Side-chain changes in a nanobody against a bacterial nucleotidyltransferase domain-containing protein

Target, a bacterial nucleotidyltransferase domain-containing protein: MAVSIAHYPVEELKKVISGIISKRLDIKRYRLFFFGSRGAAQGSYRSDIDIGIEGDNGIPYEVMYEIREDLENLPILYKLEIVDFKKVSPDFKKVALQNIEDIS

Starting nanobody: QVQLVESGGGVVQAGGSLRLSCAASGSLSDANFLAWYRQAPGNVRRLVAAINIPYGYANYEDSVRGRFTISRDNAENTVSLQMNSLKPEDTAIYYCNVYKFNFGNGDIYTSWGQGTQVTVSS

Computed backbone of the complex, before any changes:
């Protein structure tokens, strides 16, 4: 069930998200994915889009802050939230990984 | 850096229409988003409408959906905002915005116009 918004804005959004992150991290060493309700929810006003990032080690706070600032400046009508999966609880990770869509 | 100049603002009665135009000093073909923001008195600048490049899909803030239309003219390097059924709540300074991500070096480039005033009288 491909909707134009899910396909078109998601694929271009993946490229921009990957580009923003790769400015500050070696993106080949990380898995990027959408998770949570974003994988199921479409078109909701003010719906959060949750981005997961996971590498071998946790990402320093200052690097994540800069990535969050860059994501906030995108001219999109969704809130983009990024979560370092090396820094979440096992219970959170178990629930979050039930509904994911790879970015990279 | 692309320079942006907005035009088309003014005073209009509620229910009326205005068309804003944003002229760019250079090509917009490699931008990722072209957008209109607005800032009402005492408020932060908020996104009103954006168009994704190259696909041309438009997204709108809920309060303007169905009344406003963002469009792009590739030949003229312009982005426009057609505003219909204007309400006093639409009174604001409207800003044109270009957002560009350089995939070659990772640089983020944003450019803003100086803004154009839209005043909707009741």
């Amino acid at each position: 069930m491909a909707v134009s918004i899910a396909h078109y804005p998601v694929e271009e959004l993946k490229k921009v998200i990957s580009g923003i992150i790769s400015k500050r991290l070696d993106i080949k060493r990380y898995r990027l994915f959408f998770f949570g309700s974003r994988g199921a929810a479409q078109g909701s006003y003010r719906s959060d889009i949750d981005i997961g990032i996971e590498g071998d080690n946790g990402i320093p706070y200052e690097v994540m802050y800069e990535i969050r600032e860059d994501l906030e400046n995108l001219p999109i009508l969704y809130k983009l939230e990024i979560v370092d999966f090396k820094k979440v609880s096992p219970d959170f990770k178990k629930v979050a990984l039930q509904n994911i869509e790879d970015i990279s | 850096q692309v320079q942006l100049v907005e035009s088309g603002g003014g005073v209009v009665q509620a229910g009326g229409s205005l068309r804003l135009s944003c002229a760019a000093s250079g090509s917009l073909s490699d931008a990722n988003f072209l957008a209109w923001y607005r800032q009402a008195p005492g408020n932060v600048r908020r996104l009103v409408a954006a168009i994704n490049i190259p696909y041309g899909y438009a997204n709108y803030e809920d309060s303007v959906r169905g009344r406003f239309t963002i469009s792009r003219d590739n030949a003229e390097n312009t982005v426009s905002l057609q505003m219909n059924s204007l309400k006093p709540e639409d009174t604001a300074i409207y800003y044109c915005n270009v957002y560009k991500f350089n995939f070659g070096n990772g640089d983020i480039y944003t450019s803003w116009g100086q803004g154009t005033q839209v005043t909707v009288s009741s």

The site combines target helices, bearing Glu12, Lys15, Val16, Gly19, Ile20, Lys23 and Asp70, with loops at His7 to Pro9 and Leu74 to Tyr78. All structures and binding effects described here are predicted by computation, not measured. Numbering is sequential along each chain, without an antibody scheme. Each design is made from and compared with the parent, the best design so far.

The first design carries F33I in CDR1 and Y55W in CDR2. Binder Phe33 rests on target Pro75 and Ile76, and Tyr55 on target Glu12. Predicted affinity falls sharply. The nanobody cannot be placed reliably, so contacts do not show which change is responsible.

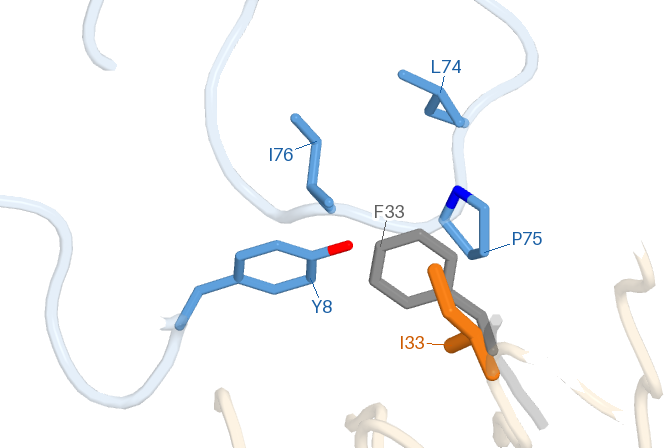
F33I near target Tyr8, Leu74, Pro75 and Ile76, with the old side chain gray, the new one orange and target residues blue. Only one of the repeated predictions is pictured each time, with dashes for its possible hydrogen bonds; some don't hold up in repeat predictions, and the text doesn't count them.

N52I and Y55V alter CDR2, where Asn52 lies against target Tyr8 and Tyr55 against target Glu12. This design ranks far better and becomes the parent. Ile52 spans target Tyr8, Pro9 and Glu12, while Val55 keeps the contact of the tyrosine it replaces. Binder Phe33 adds target Val16 and Leu74, and binder Asn59 reaches target Leu77. Isoleucine probably suits the tyrosine and proline rings better than a polar amide does, though either change may contribute.

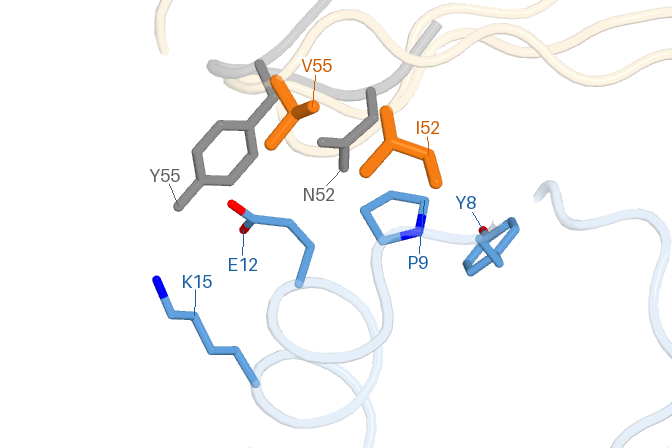
N52I and Y55V with target Tyr8, Pro9, Glu12 and Lys15.

F33L replaces the ring lying on target Val16, Leu74, Pro75 and Ile76, and F103R replaces a CDR3 ring on target Lys15. The design is predicted to bind far worse, and its placement is uncertain. Leucine may underfill the hydrophobic patch, or arginine may repel the lysine.

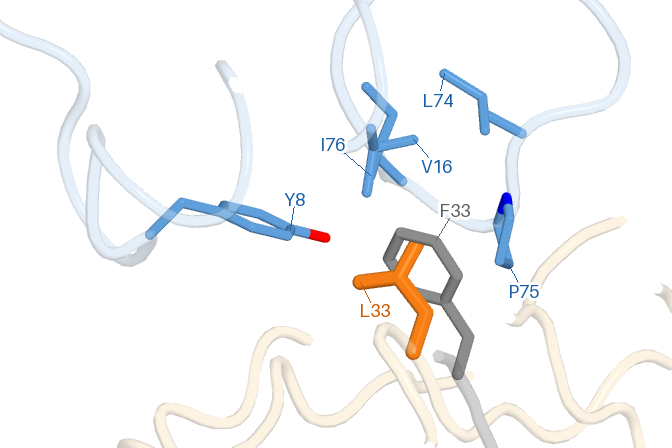
F33L among target Tyr8, Val16, Leu74, Pro75 and Ile76.

In CDR3, G106P changes a glycine that grazes target Lys23, and I108V shortens a side chain resting on target Asp70. Predicted affinity falls. Pro106 only skims target Gly19, Ser22 and Lys23, and Val108 trades the aspartate for a faint contact with that lysine. Lost reach or a stiffer loop could be the cause.

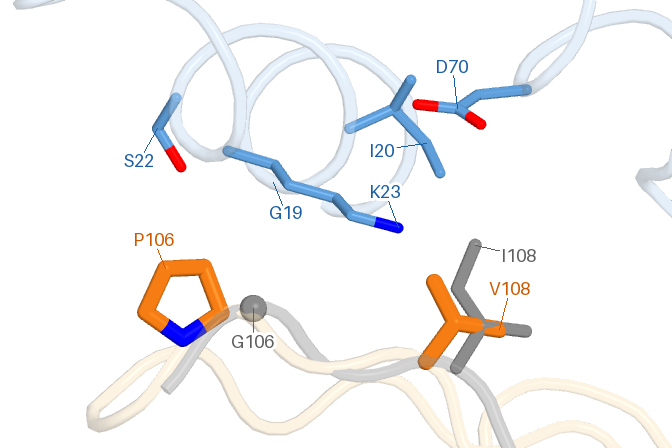
I108V and G106P with target Gly19, Ile20, Ser22, Lys23 and Asp70.

P54T and Y57D come next, in CDR2. Pro54 just brushes target Glu12, whereas Tyr57 covers target His7, Tyr8 and Pro9. The pair ranks far worse. Thr54 settles against the glutamate, but Asp57 holds no lasting contact. Among other shifts, binder Asn59 leaves target Leu77 and forms a hydrogen bond to the target His7 backbone. Uncovering the loop likely costs more than the new contacts return.

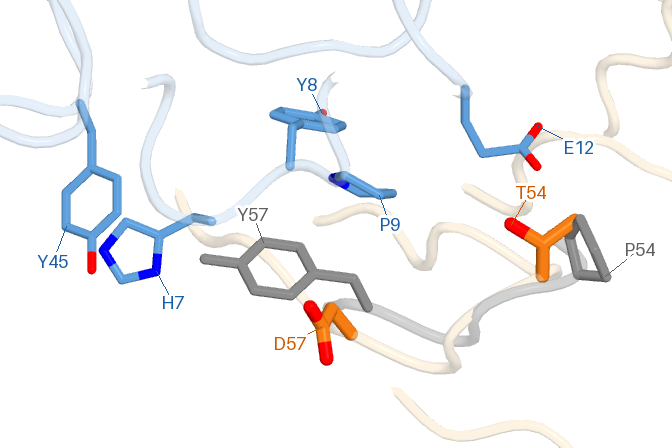
Y57D and P54T with target His7, Tyr8, Pro9, Glu12 and Tyr45.

A35F and N59W enlarge Ala35, at the edge of target Pro75, and Asn59, against target Leu77. Predicted affinity falls steeply, and no dependable binding arrangement emerges. There may be too little room for one or both rings.

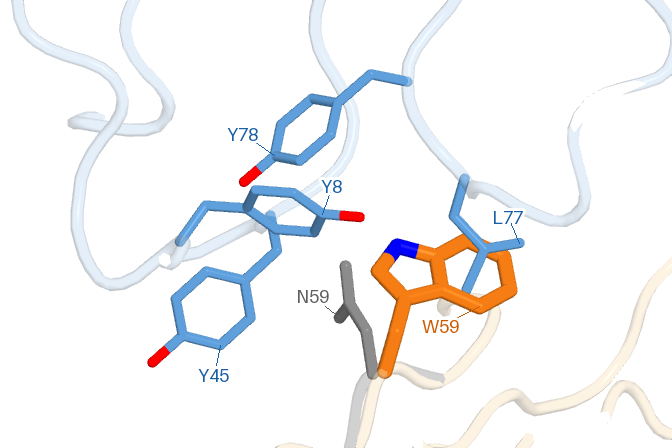
N59W overlaid on the parent's pose, near target Tyr8, Tyr45, Leu77 and Tyr78.

Y57I and F103A replace two binder rings, the first on target His7, Tyr8 and Pro9 and the second on target Lys15. The result is predicted to bind worse. Ile57 retains only the proline, Ala103 has no stable partner, and binder contacts elsewhere with target Glu12, Ile20 and Leu77 are lost. The smaller side chains probably bury less surface.

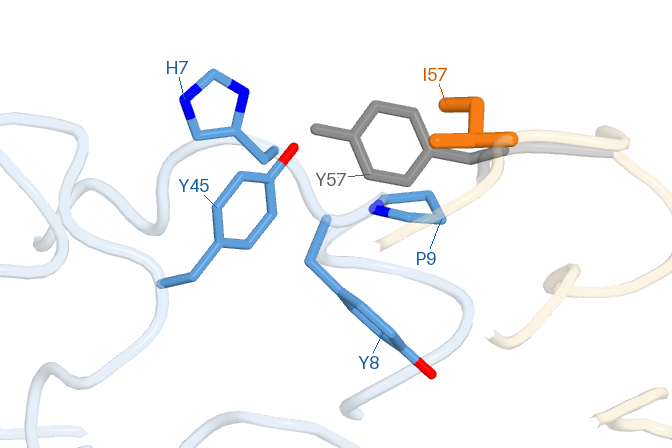
Y57I beside target His7, Tyr8, Pro9 and Tyr45.

A50K lengthens a CDR2 alanine lightly touching target Pro75, and Y99W enlarges a CDR3 ring on target Leu74 and Pro75. This combination ranks far worse. With no trustworthy placement the cause is uncertain, but a lysine charge would be costly to bury beside the nonpolar proline.

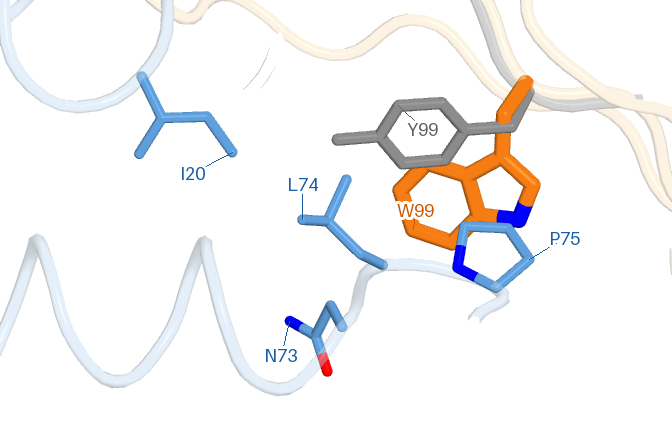
Y99W overlaid on the parent's pose, near target Ile20, Asn73, Leu74 and Pro75.

Y99W is next paired with P54A. In the parent, Tyr99 sits on target Leu74 and Pro75, and Pro54 grazes target Glu12. Predicted affinity rises, and both changes carry forward. Trp99 keeps the loop contacts and extends to target Val16 and Ile20, while Ala54 stays marginal. Binder Ile108 gains target Lys23, although binder Phe33 and Phe101 give up target Leu74 and Ile20, respectively. The larger indole plausibly helps by bridging helix and loop, which points to A50K as the likelier problem in the preceding design.

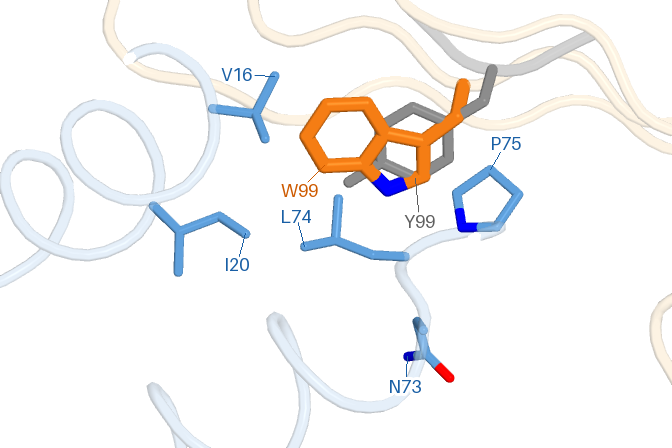
Y99W with target Val16, Ile20, Asn73, Leu74 and Pro75.

Y57I and G106S change the tyrosine over target His7, Tyr8 and Pro9 and the glycine near target Lys23. Predicted affinity is about unchanged, and the parent stays. Ile57 makes no persistent contact, and Ser106 skims target Ser22 and Lys23. Binder Val55 and Asn59 lose contacts, while binder Phe33 regains target Leu74. The contacts do not explain why the losses cost so little.

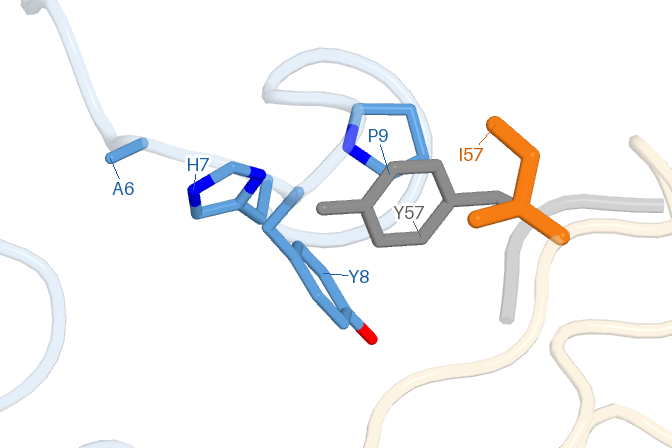
Y57I near target Ala6, His7, Tyr8 and Pro9.

Another design combines Y57I, at the same target loop, with F103E, where Phe103 now only brushes target Lys15 and Gly19. It is predicted to bind far worse. Glu103 forms a salt bridge with target Lys15, and binder Asn32 a hydrogen bond to target Glu12, but Ile57 is again disengaged. Comparison with the preceding design casts suspicion on F103E, although Ser106 is also absent. An exposed salt bridge may repay little of the cost of removing water from its charges.

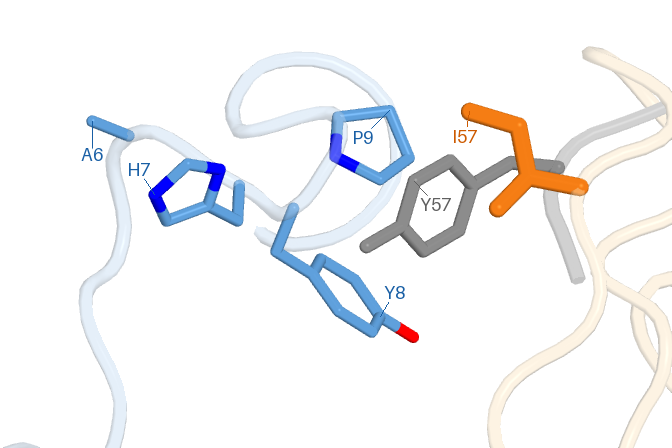
Y57I alongside target Ala6, His7, Tyr8 and Pro9.

A54K and N59I replace an alanine just reaching target Glu12 and an asparagine on target Leu77. A large fall in predicted affinity follows. Lys54 lies against the glutamate without a salt bridge, and Ile59 keeps the leucine. Binder Asn32, Ala50 and Tyr57 lose their hold on target Val16, Pro75 and Tyr8, respectively, suggesting that the new side chains unsettle the wider fit.

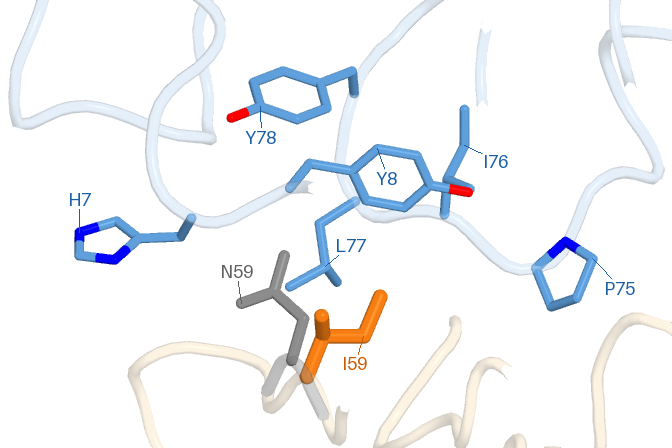
N59I with target His7, Tyr8 and Pro75 to Tyr78.

N102D and G106L alter CDR3, where Asn102 has no regular target partner and Gly106 grazes target Lys23. The design ranks better and becomes the parent. Asp102 remains unengaged and Leu106 only brushes target Ser22 and Lys23. However, binder Asp107 now forms a salt bridge with that lysine, and binder Phe103 settles on target Gly19, while binder Tyr37 leaves target Pro75. The benefit seems indirect, perhaps through the shape of the loop, and cannot be assigned to either change alone.

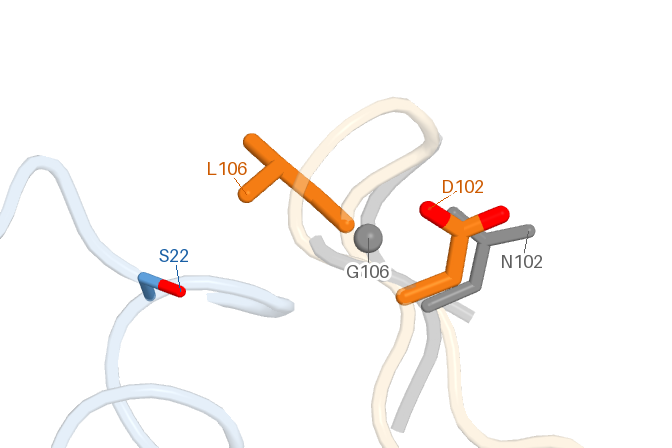
G106L and N102D with target Ser22.

A50N and L106E put polar groups in place of the alanine on target Pro75 and the leucine skirting target Ser22 and Lys23. Predicted affinity falls. Asn50 makes a hydrogen bond to the proline backbone, and Glu106 stays peripheral, without a salt bridge. Binder Phe33 and Tyr37 gain contacts, but binder Tyr57 and Asn59 lose target Tyr8 and Leu77, respectively. Accommodating the asparagine may displace the rest of CDR2.

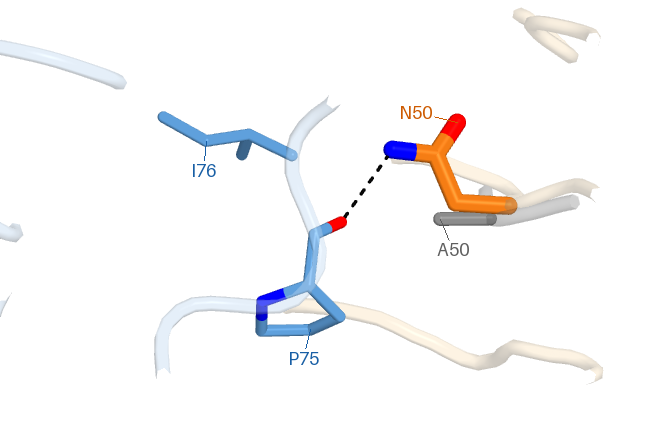
A50N beside target Pro75 and Ile76.

I52N restores the starting residue where Ile52 spans target Tyr8, Pro9 and Glu12, and F103A trims the ring on target Lys15 and Gly19. This design is predicted to bind worse. Asn52 merely grazes the glutamate, and Ala103 loses touch with the target. Reduced nonpolar packing at either position could account for the result.

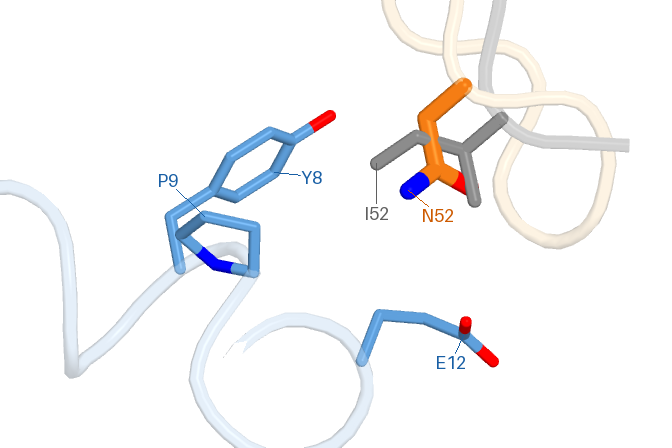
I52N with target Tyr8, Pro9 and Glu12.

Y57L and I108L substitute leucine for the tyrosine on target His7, Tyr8 and Pro9 and the isoleucine on target Asp70. The design ranks worse. Leu108 keeps the aspartate, but Leu57 only skims target His7 and Pro9, and binder Asn59 loses target Leu77. Leucine probably covers this loop less well than a flat ring.

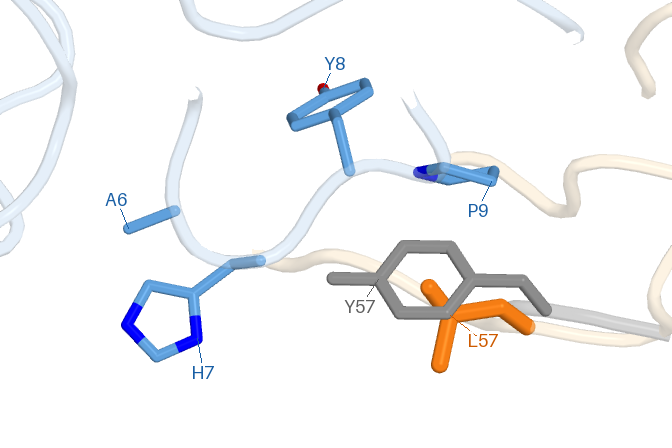
Y57L near target Ala6, His7, Tyr8 and Pro9.

The best design overall carries N52I, P54A, Y55V, Y99W, N102D and G106L. It ranks far better than the start, and its interface is predicted with confidence.

Final nanobody: QVQLVESGGGVVQAGGSLRLSCAASGSLSDANFLAWYRQAPGNVRRLVAAIIIAVGYANYEDSVRGRFTISRDNAENTVSLQMNSLKPEDTAIYYCNVWKFDFGNLDIYTSWGQGTQVTVSS

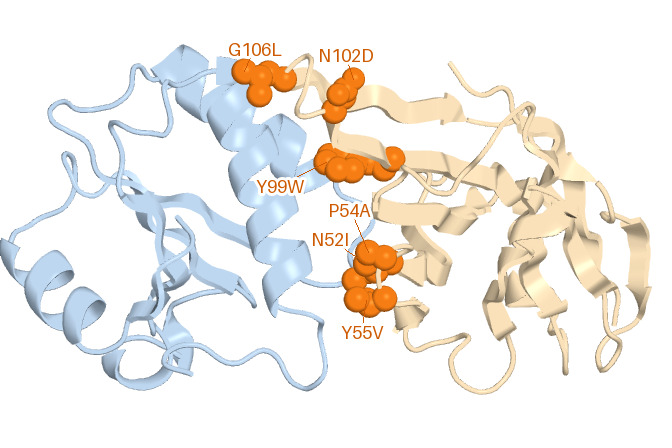
The final complex, with the target pale blue, the binder pale orange and side chains that differ from the start as orange spheres.

Against this target, the predictions favor a largely nonpolar interface. At its center, aromatic binder Phe33 and Trp99 join target Val16 and Ile20 to the loop around target Pro75, supported by binder Leu47 and a small Ala50. The target loop from His7 to Pro9 is best served by a branched hydrophobic residue at binder position 52 and tyrosine at 57, where no design with a replacement ranks better. Along the target helices, the favored CDR3 keeps Phe101, Phe103 and Ile108, and pairs Asp107 with target Lys23.

The predictions argue against added bulk at binder positions 35 and 59, polar or charged residues at 50, threonine or lysine at 54, and loss of the ring at 33 or 103, although each warning rests on paired changes. They also discourage trading nonpolar packing for a new hydrogen bond or salt bridge.